# Shaping a minibinder against a Swi5-domain protein

The target is a Swi5-domain-containing protein from Agaricomycetes.

Target sequence: MHAHVSQQAQEARAAALQDEIDQLQNTLGKEENAEKIVSRHIKLLHRYNEAKDAAQIIMGKLAAHKQTTIRQIHEDFGVADED

Starting binder, 94 residues: GMSAAELLKEIAKEILRLLEELAKTFKENGETGEVLEIELPPEIFESISELFIEVFGDIEVEEDEDRYYFEFVVEYEGDEFVIIFYARKSRRSQ

Backbone model:
Amino acid sequence: MHAHVSQQAQEARAAALQDEIDQLQNTLGKEENAEKIVSRHIKLLHRYNEAKDAAQIIMGKLAAHKQTTIRQIHEDFGVADED
Amino acid sequence: GMSAAELLKEIAKEILRLLEELAKTFKENGETGEVLEIELPPEIFESISELFIEVFGDIEVEEDEDRYYFEFVVEYEGDEFVIIFYARKSRRSQ
Repeated sequence: MHAHVSQQAQEARAAALQDEIDQLQNTLGKEENAEKIVSRHIKLLHRYNEAKDAAQIIMGKLAAHKQTTIRQIHEDFGVADED
Repeated sequence: GMSAAELLKEIAKEILRLLEELAKTFKENGETGEVLEIELPPEIFESISELFIEVFGDIEVEEDEDRYYFEFVVEYEGDEFVIIFYARKSRRSQ
């Protein structure tokens, strides 16, 4: 019973990621090497988005195997309107 | 700083949970001992292999004539399940 991931949990993770990116930008807003810092954050966001794309592909494989629980898979991994 | 590595670790853990659910589904379907292969677009494969190497450390990306791939072993209730991620090689240098 370990593969349950609510939409709220995924949204919290995404918000935490965004908050940390914002905080890093503010910490170095003193004008250090802002271009380098922004470039690093853009690369990390790109990697994060690619990892999410991989997760979507894996969810598709999972749905194919469960066939009878596609609604539950969406609720567990990305589309749930529940807590 | 370190927060970037933590964010990537969080998404890697989420992917691990999905793979564990796949392993659970295989076991419930009586498909123990089978290897699951997952094709990824090359850019996504490269990003995922880099992420898994950084987070899990025991990943070796391998290569044959037509593809890049790595194996990832997921344990569920004492059983090990092998998942192979792969991408077909680009032929752009041709």

All structures and binding effects described here come from computation, and none has been measured in an experiment.

## Charged and polar residues around the rim

The first variant changes the binder's glutamate 54 to phenylalanine. In the starting design, our incumbent, Glu54 sits on the second helix and forms a salt bridge with the target's Arg47. The change is predicted to decrease affinity. The variant has no reliable docked structure, but a phenyl ring cannot pair with arginine's charge as a carboxylate does, which is the likely cost.

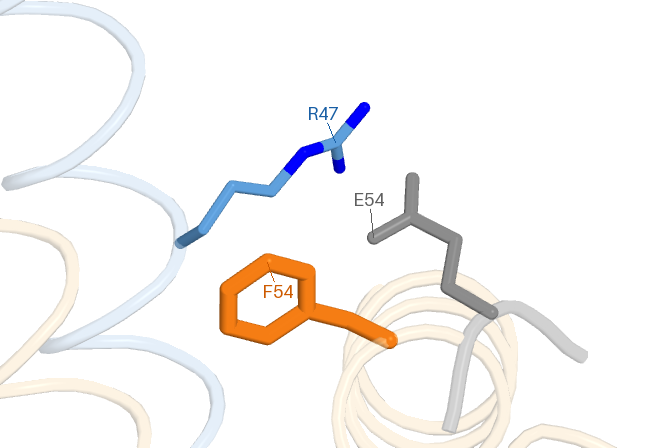
Glutamate 54 to phenylalanine beside Arg47, with the old side chain in gray, the new one in orange and the target in blue. Each close-up shows one of several predicted models, with close polar atoms joined by dashes; the text goes by what most predictions agree on, which may be fewer bonds.

On the binder's first helix, lysine 24 to asparagine comes with threonine 25 to tyrosine. Lys24 has no consistent partner, while Thr25 rests against the target's His65. Set against the incumbent, this variant is predicted to bind more weakly, and its placement is uncertain. Tyrosine may be too large for the spot, though either mutation could be responsible.

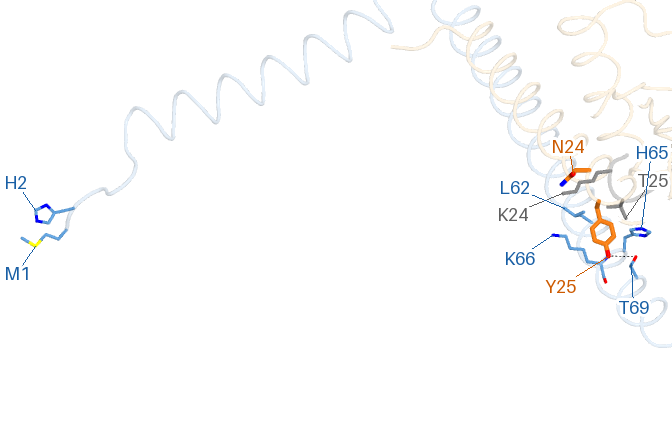
Threonine 25 to tyrosine and lysine 24 to asparagine, with target residues including Leu62, His65, Lys66 and Thr69.

Next is glutamate 21 to arginine. The binder's Glu21 lies against the target's Leu62 and makes a salt bridge with Lys66. Predicted binding strength shrinks. No dependable pose emerges, but the reversal would put a positive charge beside a lysine, plausibly turning attraction into repulsion.

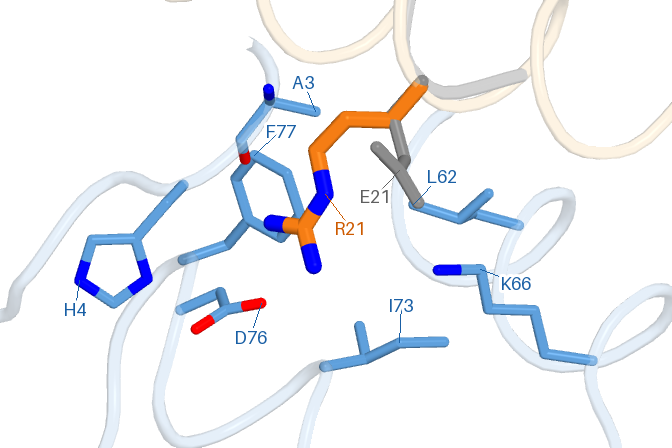
Glutamate 21 to arginine, laid onto the earlier design's pose, near target residues including Leu62, Lys66 and Phe77.

## The first strand and the hydrophobic middle

Glutamate 39 to tryptophan is paired with isoleucine 48 to alanine. Glu39, on the binder's first strand, only grazes the target's Ile57, whereas Ile48, on the second helix, covers Ala51 and Ala54. The model expects this variant to bind less tightly than the incumbent and cannot place it with confidence. I suspect that alanine leaves a gap over those small target residues, but the tryptophan could also be at fault.

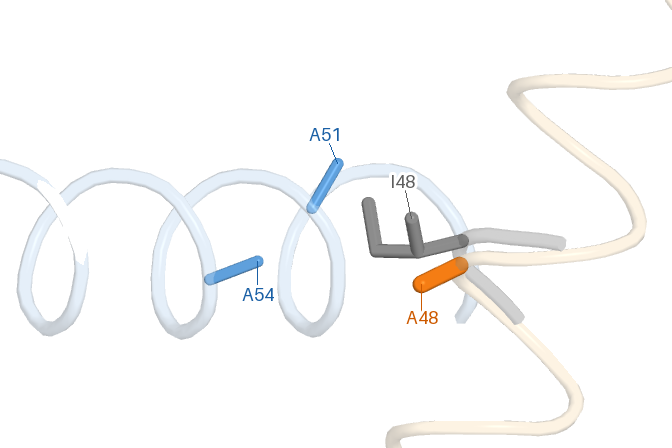
Isoleucine 48 to alanine, laid onto the earlier design's pose, with the target's Ala51 and Ala54.

On the same strand we have glutamate 37 to isoleucine, where the glutamate just brushes the target's Lys61. This variant probably binds about as strongly, so the incumbent stays. Isoleucine is equally distant from Lys61, suggesting that the position is too peripheral for its chemistry to matter much.

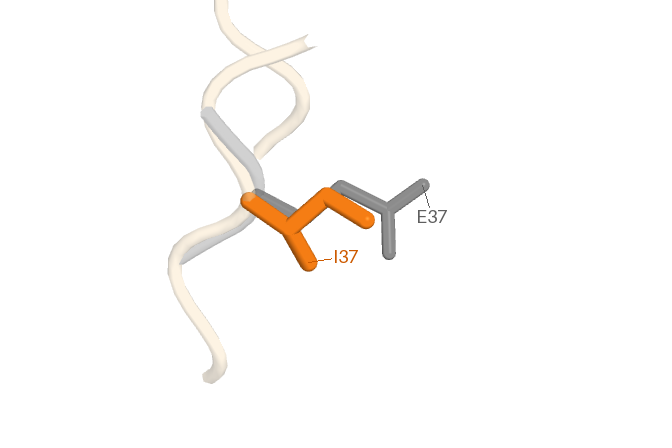
Glutamate 37 to isoleucine, with no target residue near enough to be drawn.

The next variant combines leucine 7 to valine, on the first helix, with leucine 51 to glutamine, on the second. Leu7 makes no persistent target contact here, and Leu51 only skims the target's Arg47 and Ala51. The variant shows poorer predicted binding, with no trustworthy pose. Such marginal contacts do not explain the result.

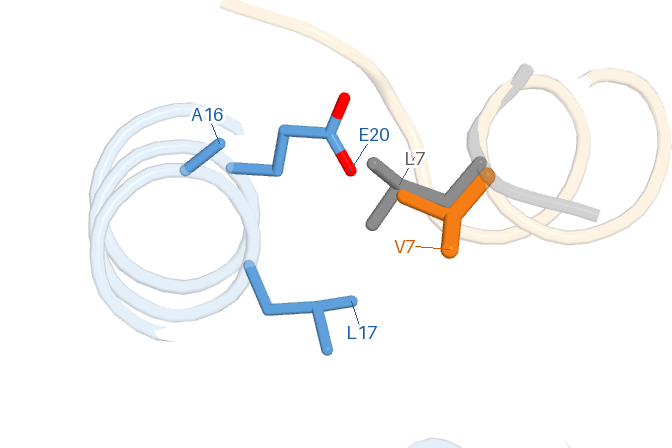
Leucine 7 to valine, drawn with the target's Ala16, Leu17 and Glu20.

Then comes leucine 19 to tyrosine, at a first-helix position that meets the target's Ile58. The change lowers the computed affinity, and the starting design remains the incumbent. The docking is unresolved, but a larger, rigid ring with a hydroxyl may fit poorly where two aliphatic side chains meet.

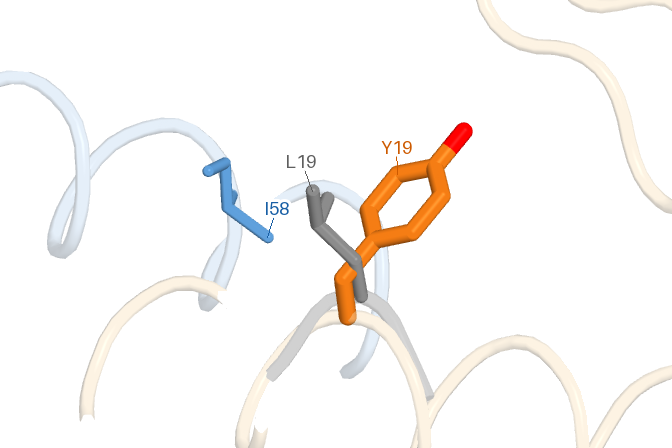
Leucine 19 to tyrosine, laid onto the earlier design's pose, beside the target's Ile58.

## Around the target's Arg47, Tyr48 and Glu50

On the binder's second helix, glutamate 43 to arginine replaces a residue at the edge of contact with the target's Glu50. Compared with the incumbent, the variant is predicted to bind tighter, and it takes over. Arg43 forms a salt bridge with Glu50, and the binder's Ile11 gains contact with the target's Lys52. The likely benefit is that two neighboring acids have become a complementary pair.

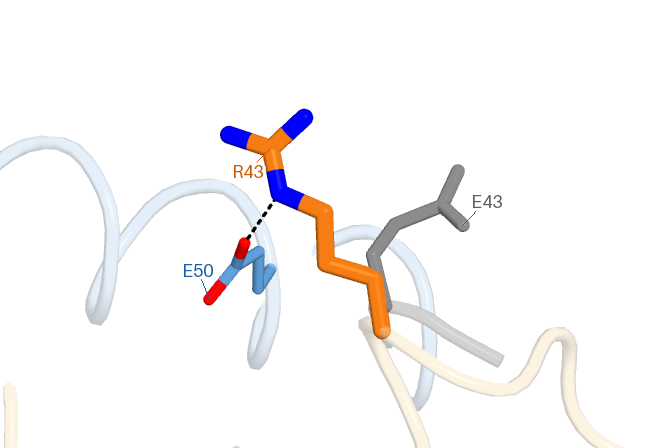
Glutamate 43 to arginine, with the target's Glu50.

Leucine 7 to lysine follows. In the new incumbent, Leu7 leans on the target's Tyr48. Predicted binding strength grows, and Lys7 is carried forward. Lysine still lies against the ring and adds a salt bridge to the target's Glu82. Elsewhere, the binder's Ile11 and Glu14 reach the target's Val79, and Thr25 hydrogen-bonds to Lys66. Lysine seems to suit this edge because its hydrocarbon stem can cover tyrosine while its charge reaches the acidic tail.

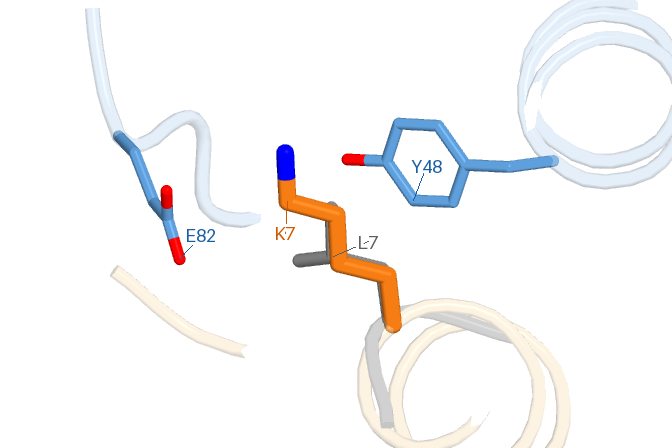
Leucine 7 to lysine, with the old binder laid onto the new pose, beside the target's Tyr48 and Glu82.

Leucine 8 to isoleucine and isoleucine 11 to leucine exchange isomers along the first helix. Leu8 touches the target's Leu44, Arg47 and Tyr48, and Ile11 touches Tyr48, Ala51, Lys52 and Val79. By prediction, the variant should bind less tightly than the incumbent. Ile8 keeps only Leu44, and Leu11 loses Val79. The binder's Ala4 also comes off Leu44, and Ile48 off Ala51. Since hydrophobicity hardly changes, side-chain shape is the likely issue, although the two mutations cannot be separated.

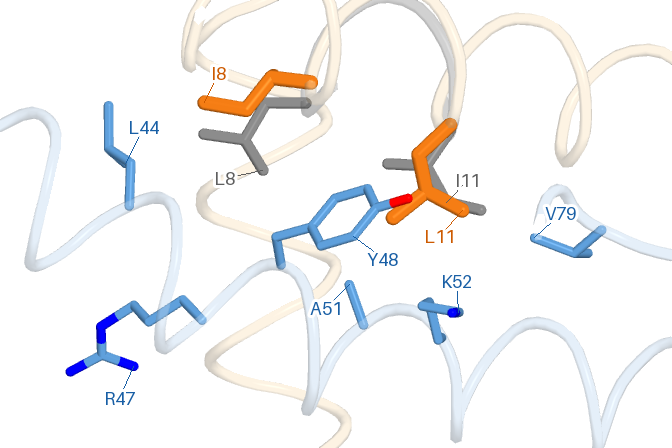
Leucine 8 to isoleucine and isoleucine 11 to leucine, with the target's Leu44, Arg47, Tyr48, Ala51, Lys52 and Val79.

Serine 47 to threonine alters a second-helix residue that sits against the target's Glu50 and hydrogen-bonds to it. The variant is expected to bind about as strongly, and serine is retained. Threonine preserves the hydrogen bond and also touches the target's Arg47. The shared hydroxyl may be what counts, with the methyl adding little.

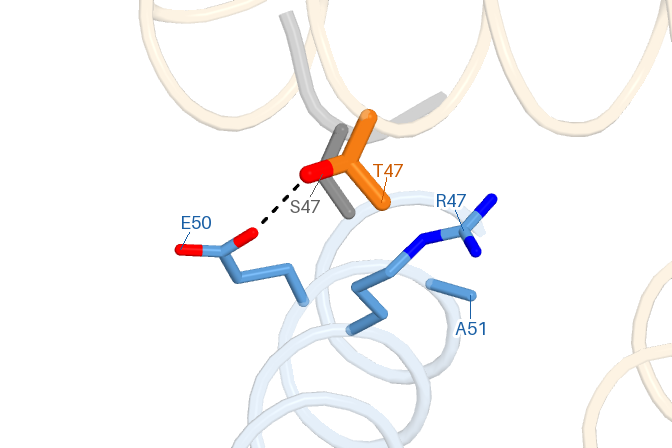
Serine 47 to threonine, with the target's Arg47, Glu50 and Ala51.

Leucine 8 to lysine tests, on its own, the binder residue lying against the target's Leu44, Arg47 and Tyr48. This variant shows far poorer predicted binding and no credible pose. Lysine would bring a charge into a largely nonpolar contact, right beside a positive arginine, which probably accounts for the size of the loss.

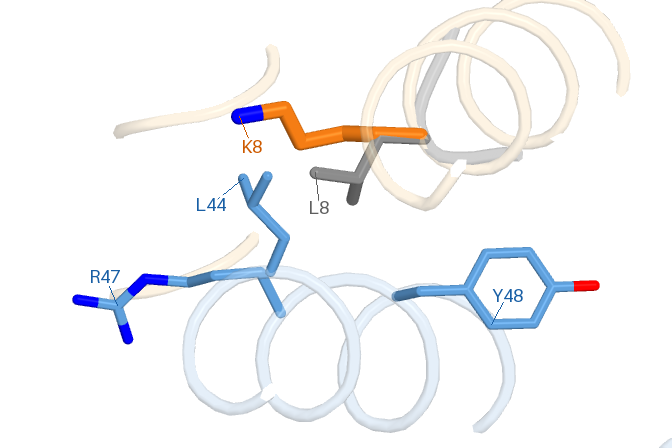
Leucine 8 to lysine, with the target's Leu44, Arg47 and Tyr48.

Now isoleucine 44 to valine accompanies serine 47 to threonine. The binder's Ile44 contacts the target's Asp53 and Ala54, and Ser47 has its hydrogen bond to Glu50. Together they leave predicted affinity about the same, and neither is kept. Val44 retains only Ala54, and Thr47 behaves as before. The binder's Leu40 gains Ala54, while Arg43 loses its close packing with Glu50. These small gains and losses may cancel.

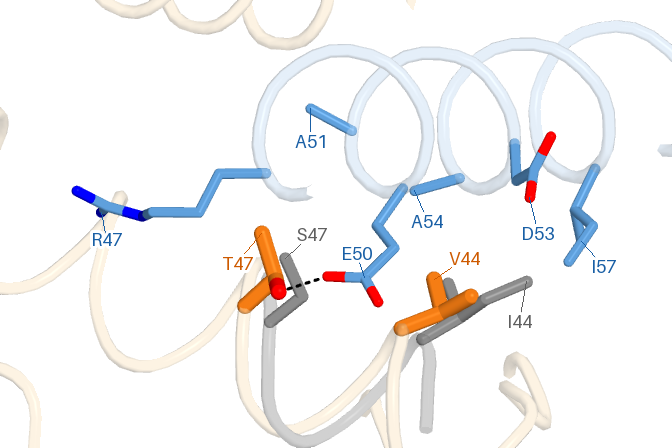
Isoleucine 44 to valine and serine 47 to threonine, with the target's Arg47, Glu50, Ala51, Asp53, Ala54 and Ile57.

## Along the binder's first helix

Glutamate 14 to leucine is combined with glutamate 21 to aspartate. Glu14 touches the target's Val79, while Glu21 lies against Leu62, Lys66 and Phe77 and pairs with the lysine's charge. Relative to the incumbent, the variant is predicted to bind tighter, and both mutations are adopted. Leu14 contacts Phe77 and Val79, and Asp21 keeps Leu62, Phe77 and the salt bridge. The binder's Arg17 also reaches Phe77, although Ile11 loses Val79 and Thr25 its hydrogen bond. Leucine is a natural match for this hydrophobic patch, but the shorter acid may share the credit.

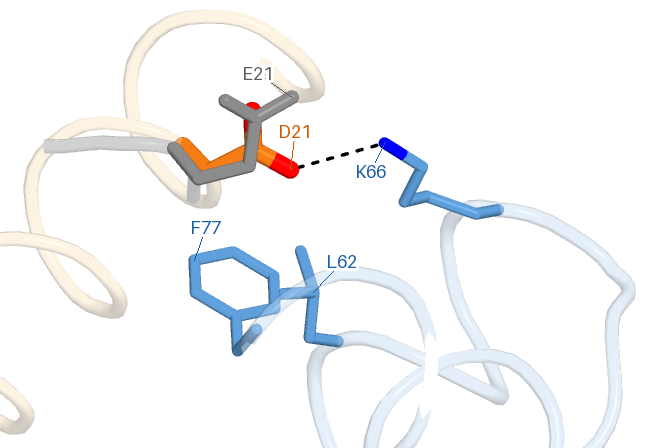
Glutamate 21 to aspartate, with the target's Leu62, Lys66 and Phe77.

The next pair is isoleucine 11 to valine and phenylalanine 26 to leucine. Ile11 meets the target's Tyr48, Ala51 and Lys52, and Phe26 meets His65. Computed binding strength grows, making this variant the incumbent. Both smaller residues keep the same partners, so the contacts do not explain the gain, and it cannot be assigned to either mutation.

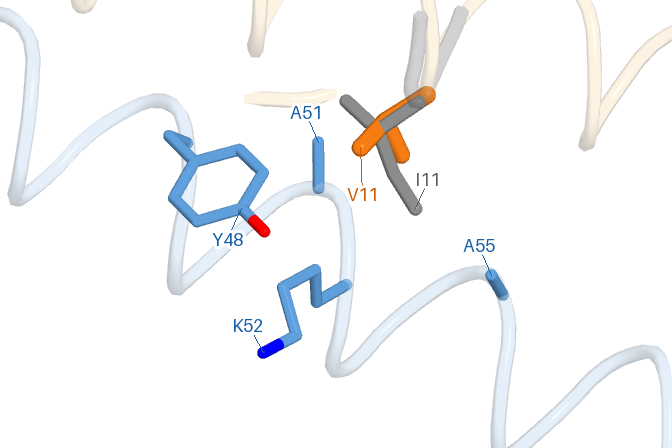
Isoleucine 11 to valine, with the target's Tyr48, Ala51, Lys52 and Ala55.

## Nonpolar contacts from the target's Leu44 to Ile58

Leucine 40 to methionine comes with isoleucine 48 to leucine. Leu40, in a binder loop, touches the target's Ile57, and Ile48 covers Ala51 and Ala54. In the model, this variant should bind about as well as the incumbent, which stays. Met40 spreads over Ala54, Ile57 and Ile58, while Leu48 gives up Ala51. One change may offset the other, or both sites may accept similarly sized hydrophobic residues.

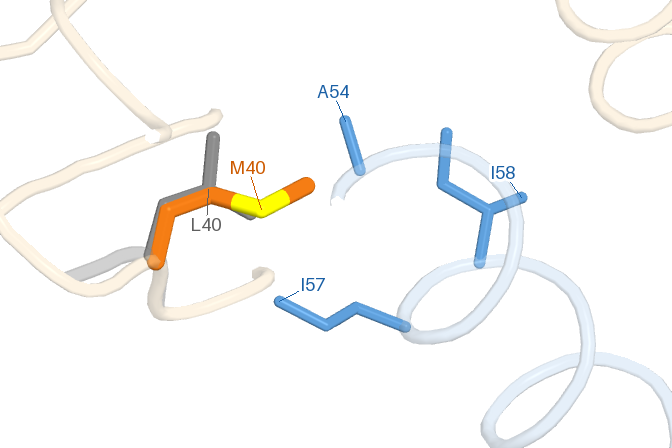
Leucine 40 to methionine, with the target's Ala54, Ile57 and Ile58.

Alanine 4 to leucine is tried with isoleucine 44 to valine. The binder's Ala4 sits against the target's Leu44 and Leu45, and Ile44 against Glu50, Asp53 and Ala54. The variant is predicted to bind about as strongly and is not adopted. Leu4 additionally reaches His41 and Tyr48, but Val44 retreats to Ala54, and Arg43 again loses packing with Glu50. Valine was also tolerated in its earlier pairing, so the extra reach at position 4 probably adds little.

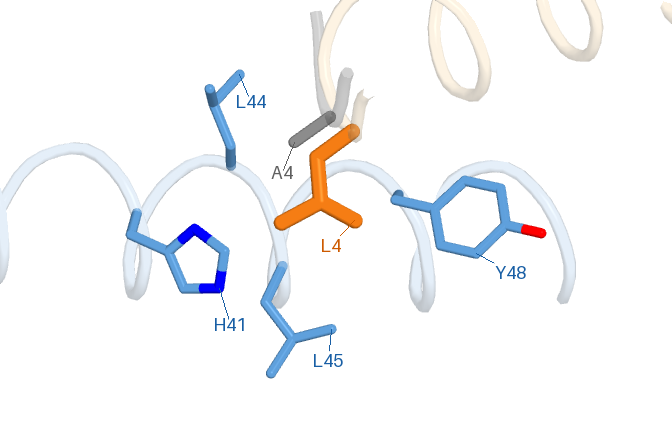
Alanine 4 to leucine, with the target's His41, Leu44, Leu45 and Tyr48.

## What this target wants

The best design carries leucine 7 to lysine, isoleucine 11 to valine, glutamate 14 to leucine, glutamate 21 to aspartate, phenylalanine 26 to leucine and glutamate 43 to arginine. It has a confidently modelled interface and is predicted to bind far better than the start.

Final sequence: GMSAAEKLKEVAKLILRLLEDLAKTLKENGETGEVLEIELPPRIFESISELFIEVFGDIEVEEDEDRYYFEFVVEYEGDEFVIIFYARKSRRSQ

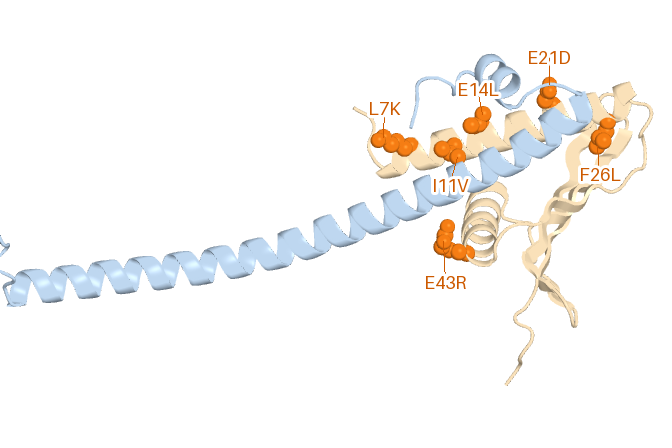
The final complex, with the target in pale blue, the binder in pale orange and the side chains that differ from the start as orange spheres.

The predictions favor an aliphatic stripe along the binder's first helix. Leu8 sits against the target's Arg47, Val11 against Tyr48, Ala51 and Lys52, and Leu14 against Phe77 and Val79. The binder's Ile15, Leu18, Leu19 and Leu22 continue over the target's surface from Ala55 to His65, though of these only Leu19 was varied. Alongside, medium-sized hydrophobic residues at binder positions 40, 44 and 48 cover Ala51, Ala54 and Ile57.

Around that core, the predictions favor complementary charges: acids at binder positions 21 and 54 for the target's Lys66 and Arg47, and arginine at 43 for Glu50. Serine or threonine at 47 supplies a hydrogen bond to that same glutamate. Lysine is favored at 7, beside Tyr48, although its salt bridge to Glu82 does not persist in the final model.

Above all, the predictions argue against lysine at position 8. They also disfavor arginine at 21 and aromatic replacements at 19 and 54. Reaching more target residues is not enough in itself, since the variants that do so at positions 4, 40 and 47 bring no clear predicted gain.